# Minibinder designs against an ACT domain protein from Boseongicola

Target sequence: MTDDYSPERALQESVASLAPILQPGTFVYCSMLHNSDSREAMSVARAYFVEDQGVSLIIPRTEAVRLGLIFDLTLRQITLFANVPPDVIGVTRAALRTLEKRDIPANVVSAAHSDHLFVPTRRADEAVEALRQLQQRAEKSLK

Starting binder sequence: GDYNDDLKPVSKEEAEKLKAYAKKNHPKIYDEKKIKKVSFGTFKNNKPVVKILHKGARHIIALLLEKDGDSYSLIRIQKILGENSFKR

Backbone model:
């Protein structure tokens, strides 16, 4: 009656614990040359990444408007809460594959407490529902 | 919602002036051999915008300009997210 570790089952358990949360607010993604203007944008950004070509920003839409930044597409943030033991990998990959099957584009921000998905505003409710269905399928498969 | 409400179209006459400006002053960006799509507009009333998508590029390049009479000057260059930014 000895259970051996199974990476596949450990992943399924983590996916079954998935709780996708649609965060409030609307965001935009843009890139700026790194200068005094970008420093102000960085101070209010949800996330930024400094690259050789400039700084990439995910910034609240209201701040982008206030700062006079140009954008086309707006995004919503989905936080991927899950119980993910240190040896488990693949939860975010499963989430991304679920969205890919529905042709829902996503940007990933991998952070210390959670991974987050940024998806087009018009697809956000559909994305959250697809992720809830992923969780439900994983939960069923464990029984 | 999903898009920027502050962007408005410009007349054909203004678009030709912006095209001429971009070709002259930003030839590495406004290179007709590389362009897949271009649009000309205005941002927050009177700031001209030229948006350029190069073939195979992830992001749209946006030139934000200041108009002073018959001349333009560059305020900033941005790279912004479009639908192609996700398809890599």

All structures and binding outcomes here were estimated by computation, and none was measured.

## Design 1

Changing valine 49 to isoleucine, in the binder's second strand, left predicted binding essentially unchanged. Both side chains rested against Ile70 in a target loop, so the extra methyl group found no new partner, while binder Gln78 lost contact with target Leu69. The starting binder remained the reference.

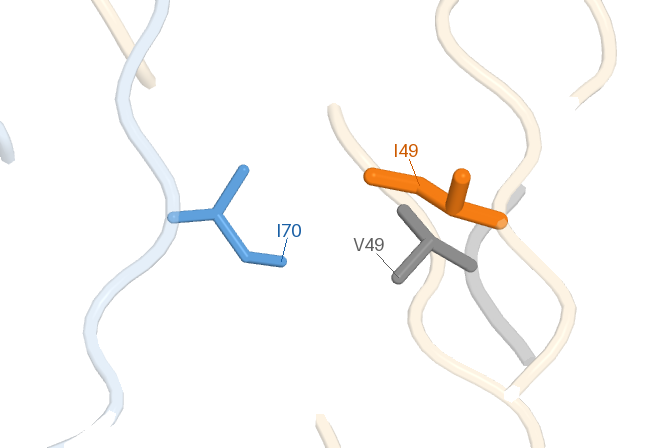
Valine 49 to isoleucine beside target Ile70, with the old side chain in gray, the new one in orange and target residues in blue. Only one of the repeated predictions is pictured each time, with dashes for its possible hydrogen bonds; the text follows the consensus of the predictions, so the two can differ.

## Design 2

With phenylalanine 86 changed to tryptophan in the binder's C-terminal loop, the design was predicted to bind more tightly. Phenylalanine had lain against target Leu73, Leu75, Pro105, Ala106 and Asn107. Tryptophan kept all of these and also reached Pro120, probably covering more of this largely nonpolar patch. This design became the reference.

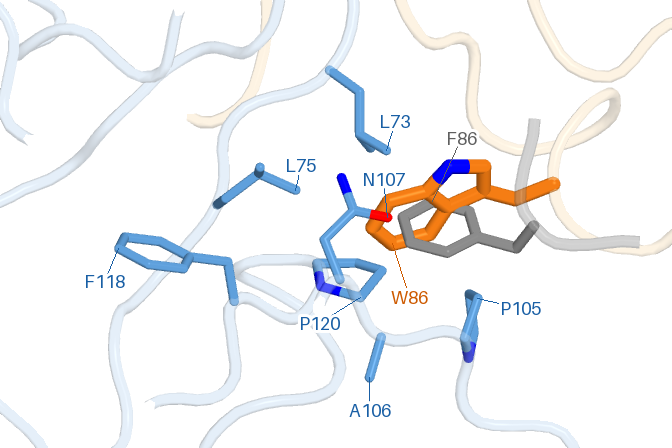
Phenylalanine 86 to tryptophan among target Leu73, Leu75, Pro105, Ala106, Asn107, Phe118 and Pro120.

## Design 3

Substituting glutamine 78 to leucine, in the binder's fourth strand, was computed to be strongly unfavorable. Glutamine had packed against target Leu69 and Ile70 and hydrogen-bonded to the Ile70 backbone. Leucine cannot make that bond, which may have helped position the binder. The complex could no longer be modelled with confidence, and the substitution was dropped.

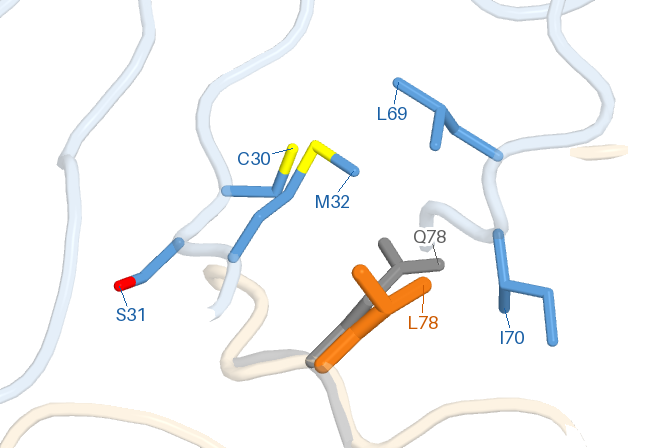
Glutamine 78 to leucine near target Cys30, Ser31, Met32, Leu69 and Ile70.

## Design 4

The binder loop substitution histidine 59 to phenylalanine was computed to be favorable. Both rings met Tyr29 on a target strand, but the less polar phenylalanine plausibly made a better partner for its aromatic surface. Binder Glu83 also gained packing against target Arg122. The reference now carried Phe59 and Trp86.

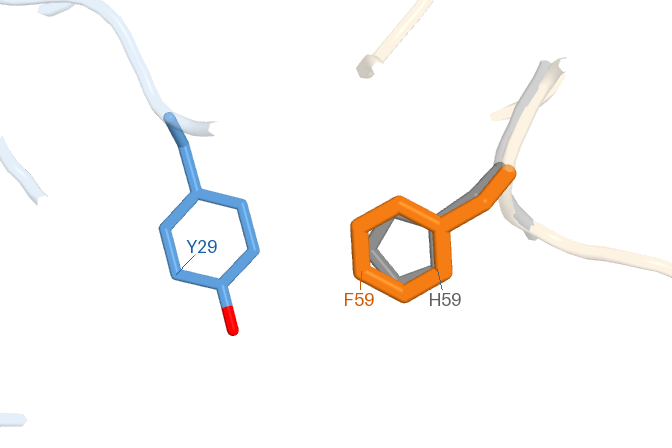
Histidine 59 to phenylalanine beside target Tyr29.

## Design 5

Three binder loop substitutions, asparagine 45 to aspartate, leucine 81 to valine and lysine 87 to arginine, gave a design predicted to bind more weakly. Positions 45 and 87 had no consistent target contact before or after. Leu81 had packed against target Tyr29 and Leu73, whereas valine kept the Tyr29 contact and met Leu73 through a backbone hydrogen bond instead. Binder Glu83 lost its packing against target Arg122. Position 81 was a plausible cause, though not isolated here, and none of the three was kept.

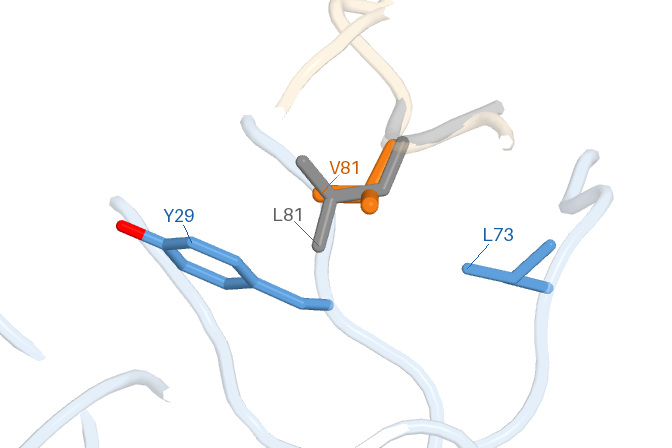
Leucine 81 to valine with target Tyr29 and Leu73.

## Design 6

Tyrosine 3 to histidine near the binder's N-terminus, valine 38 to leucine in its first strand and loop leucine 81 to alanine were together computed to be favorable. Tyr3 had rested on target Asp72, while histidine only grazed that loop. Position 38 stayed away from the target. Alanine still touched target Tyr29 and Leu73 and added a backbone hydrogen bond with Tyr29.

Binder Trp86 traded target Leu73 and Pro105 for Tyr29, and binder Arg76 gained a salt bridge with target Asp37. A smaller residue 81 may have let the backbones settle together, but the credit could not be divided. All three substitutions entered the reference.

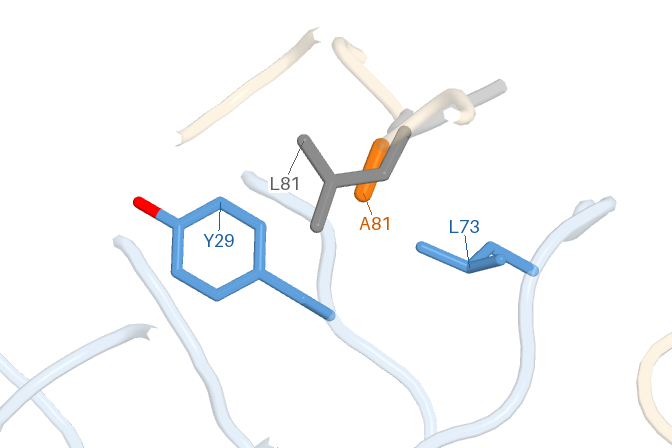
Leucine 81 to alanine with target Tyr29 and Leu73.

## Design 7

Alanine 81 to valine, alone in that binder loop, was computed to be unfavorable. Valine preserved the packing against target Tyr29 and Leu73 but lost the backbone hydrogen bond with Tyr29. Binder Trp86 also left Tyr29 and returned to target Leu73 and Pro105. Branching next to the backbone may have crowded this spot. Ala81 was retained.

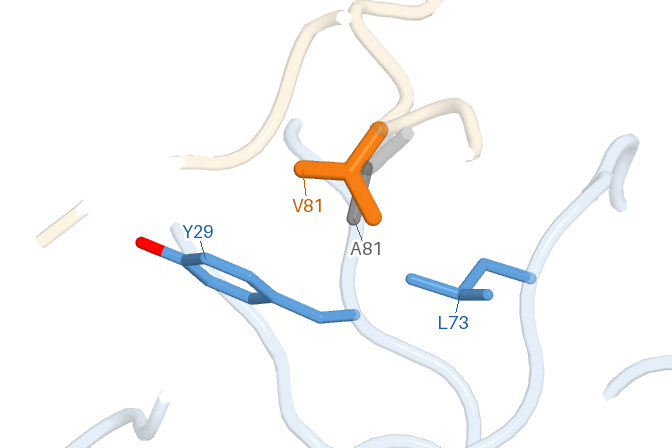
Alanine 81 to valine with target Tyr29 and Leu73.

## Design 8

Lysine 87 to arginine, near the binder's C-terminus, was computed to be about neutral. In the current reference, lysine formed a salt bridge with target Asp103 and lay against Pro105. Arginine did both and added a hydrogen bond to the Asp103 backbone. Either long, positive side chain appeared to serve, and the reference kept lysine.

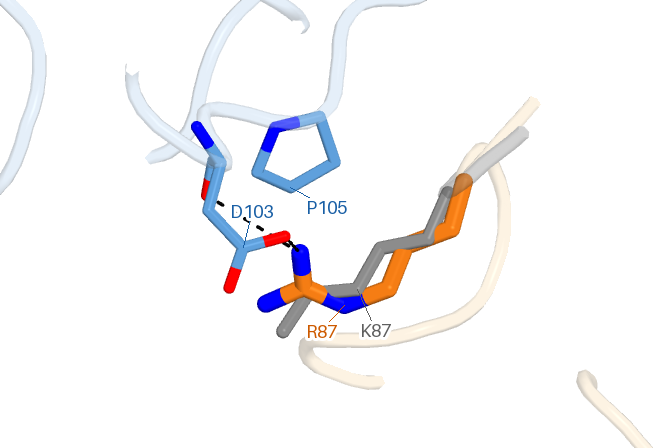
Lysine 87 to arginine beside target Asp103 and Pro105.

## Design 9

The binder was predicted to bind more weakly after its last residue was changed, arginine 88 to glutamate. Arginine had only brushed target Glu100 and Ala106, and glutamate made no lasting contact. Farther away, binder Ala62 lost target Ile70 and binder Arg76 lost its salt bridge with target Asp37. Repulsion from the acidic target residues Glu100 and Asp103 may have contributed. Arg88 stayed.

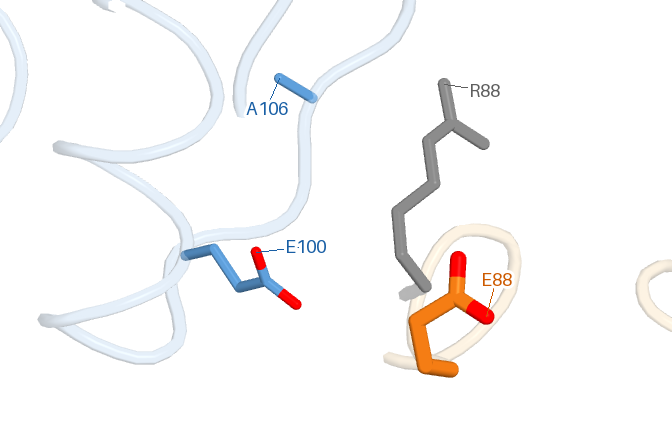
Arginine 88 to glutamate near target Glu100 and Ala106.

## Design 10

Lysine 87 to glutamine, in the binder's tail, was computed to be highly unfavorable. The salt bridge with target Asp103 and the packing against Pro105 gave way to a hydrogen bond from the binder backbone to target Asn107. Binder Phe43 also slipped from target Ile70 to Gly68, and the Arg76 salt bridge disappeared. Since arginine had been tolerated, the lost positive charge was the likely cause. The reference was unchanged.

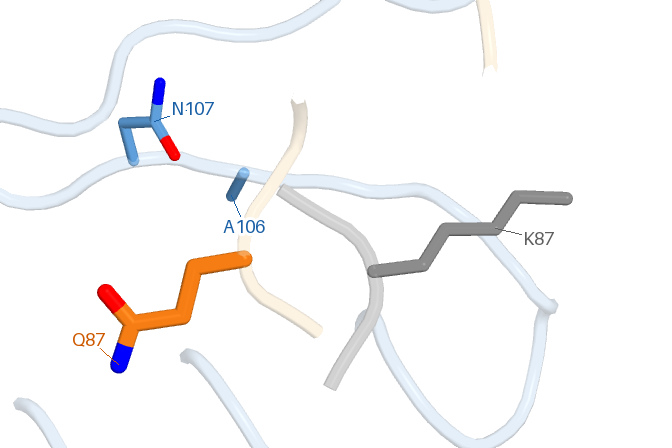
Lysine 87 to glutamine near target Ala106 and Asn107, with the old binder superimposed on the new pose.

## Design 11

A design combining aspartate 5 to methionine, glutamate 83 to methionine and tryptophan 86 to leucine, all in binder loops, was predicted to bind more weakly. Position 5 had no stable contact either way. Met83 exchanged the salt bridge with target Arg122 for packing against Leu73, Pro105 and Pro120. Leu86 reached more target residues than tryptophan had, although it lost Ala106. The added nonpolar contacts may not have made up for losing a charge pair and an aromatic ring. The set was discarded.

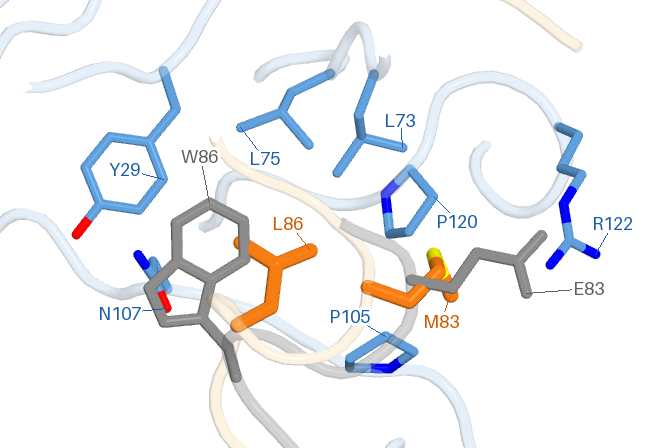
Tryptophan 86 to leucine and glutamate 83 to methionine among target Tyr29, Leu73, Leu75, Pro105, Asn107, Pro120 and Arg122.

## Design 12

Valine 49 to threonine and lysine 51 to aspartate in the binder's second strand, with lysine 79 to tyrosine in its fourth, were computed to be very unfavorable. The more polar threonine scarcely reached target Ile70, which binder Phe43 also lost. Asp51 gave up lysine's salt bridge and packing with target Asp72, and may have been repelled by it. Tyr79 kept the backbone hydrogen bond with target Ser31. The second-strand changes looked the likelier causes, but neither was tested alone. Nothing was carried forward.

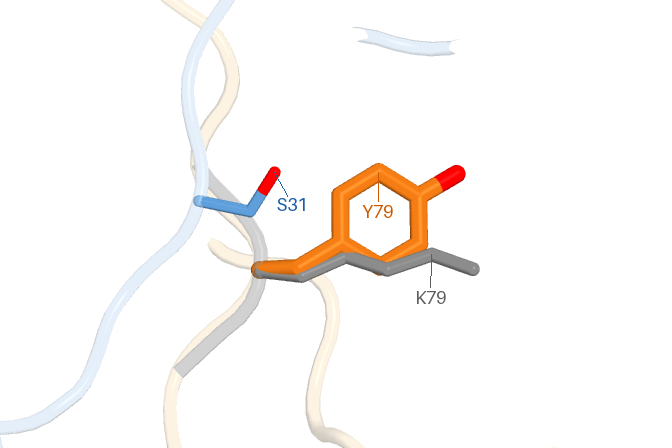
Lysine 79 to tyrosine beside target Ser31.

## Design 13

With the strand substitutions phenylalanine 43 to leucine and lysine 51 to glutamine, plus loop glutamate 83 to tryptophan, the binder was predicted to bind much more weakly. Leu43 no longer covered target Ile70, and Gln51 lost the salt bridge with target Asp72. Trp83 lay against target Leu73, Pro120 and Arg123 instead of pairing with Arg122. As in design 11, new packing at position 83 probably did not offset what was lost, though the three effects could not be separated. The reference stood.

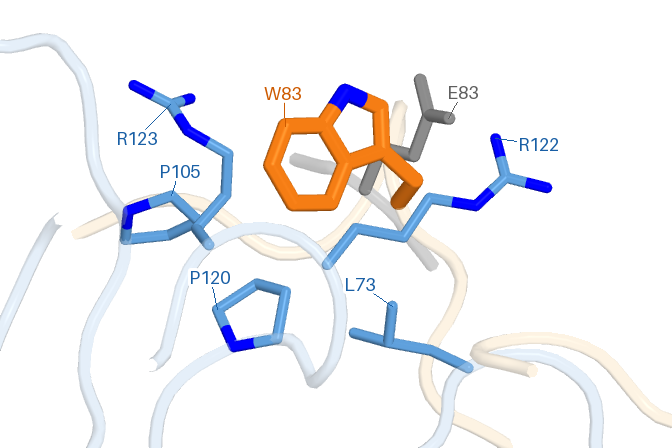
Glutamate 83 to tryptophan among target Leu73, Pro105, Pro120, Arg122 and Arg123.

## Design 14

Asparagine 4 to glutamine near the binder's N-terminus, isoleucine 77 to glutamate in its fourth strand and loop tryptophan 86 to phenylalanine yielded a design predicted to bind more tightly. The longer Gln4 kept the packing against target Phe71 and added hydrogen bonds to the Leu69 and Phe71 backbone. Position 77 remained at the fringe, near target Ser31. Phe86 held tryptophan's contacts and added target Pro105.

Binder Lys51 also gained a hydrogen bond to the target Phe71 backbone, while binder Ile60 and Ile80 picked up target Asp72 and Cys30, respectively. Gln4 offered a plausible explanation, but the reversal of design 2 was not tested alone and could have helped or cost. This design became the reference.

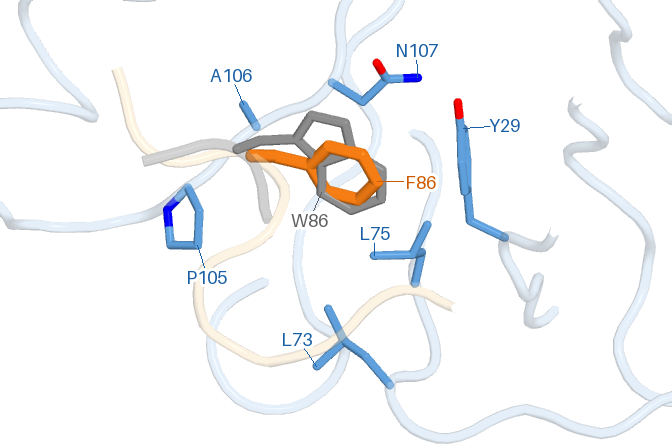
Tryptophan 86 to phenylalanine among target Tyr29, Leu73, Leu75, Pro105, Ala106 and Asn107.

## Design 15

Histidine 3 to tyrosine and glycine 82 to leucine in binder loops, with leucine 64 to tryptophan in the third strand, were computed to be markedly unfavorable. Position 3 swapped a hydrogen bond from its backbone to target Arg61 for packing against Asp72. Trp64 still met target Ile70, and Leu82, like glycine, hardly touched the target. Binder Gln4 and Lys51 both lost their hydrogen bonds to the target Phe71 backbone. The added bulk may have disturbed the fit along this loop, and the set was dropped.

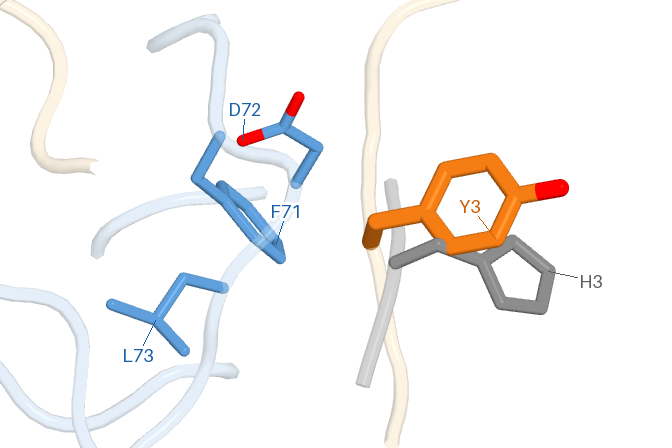
Histidine 3 to tyrosine near target Phe71, Asp72 and Leu73.

## Design 16

On the newer reference, the binder loop substitution alanine 81 to valine was predicted to bind far more weakly. The backbone hydrogen bonds with target Tyr29 and Leu73 survived, so a broken bond could not be valine's general problem. However, position 81 lost its packing against Leu73, binder Phe59 and Phe86 both left Tyr29, and binder Leu64 left target Ile70. As in design 7, the branched side chain seemed to unsettle the aromatic packing around Tyr29. Alanine was kept.

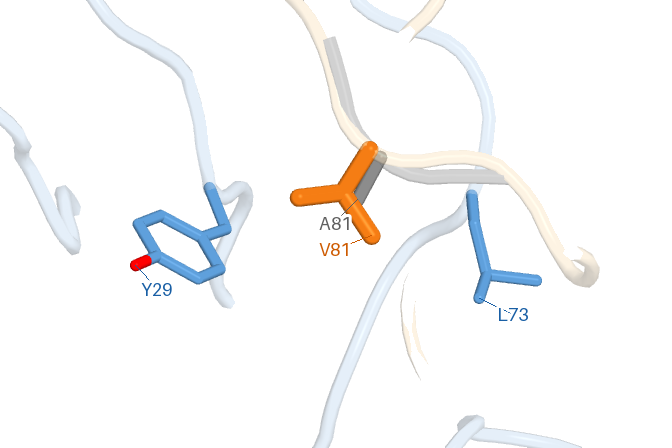
Alanine 81 to valine with target Tyr29 and Leu73.

## The final design and what the target favors

Design 14 was the best overall, with a confidently modelled interface and much tighter predicted binding than the start. It differed from the starting binder at His3, Gln4, Leu38, Phe59, Glu77 and Ala81.

Final sequence: GDHQDDLKPVSKEEAEKLKAYAKKNHPKIYDEKKIKKLSFGTFKNNKPVVKILHKGARFIIALLLEKDGDSYSLIREQKIAGENSFKR

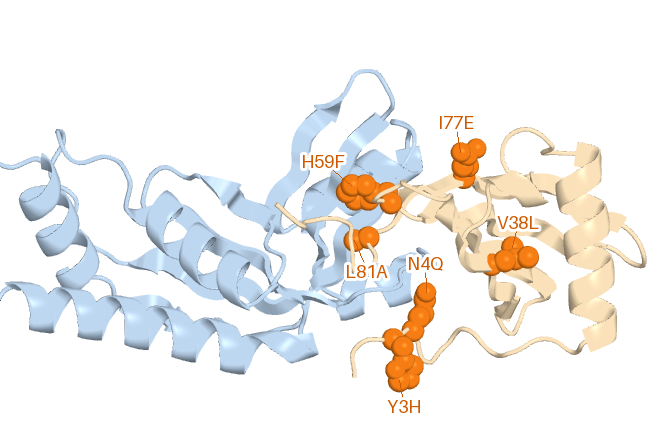
The final complex, with the target in pale blue, the binder in pale orange and side chains that differ from the start as orange spheres.

The predictions favored a nonpolar cradle for target Ile70, built from binder Phe43, Val49, Ala62, Leu64 and Ile80, with isoleucine also tolerated at 49. The backbone of that target loop took polar partners: binder Gln78, the best supported, along with Gln4, Lys51 and Arg76. Binder residues 79 and 81 paired backbone to backbone with target Ser31, Tyr29 and Leu73. Around target Tyr29, the preferred binder residues were phenylalanine at 59, alanine at 81 and an aromatic ring at 86.

The models also favored positive side chains at binder positions 87 and 88, near target Asp103 and Glu100, and, less directly, Glu83 opposite target Arg122. They argued against leucine at 78, valine at 81, glutamine at 87 and glutamate at 88. Replacing Lys51 or Glu83, or adding bulk at 64 and 82, was disfavored only in combination with other substitutions.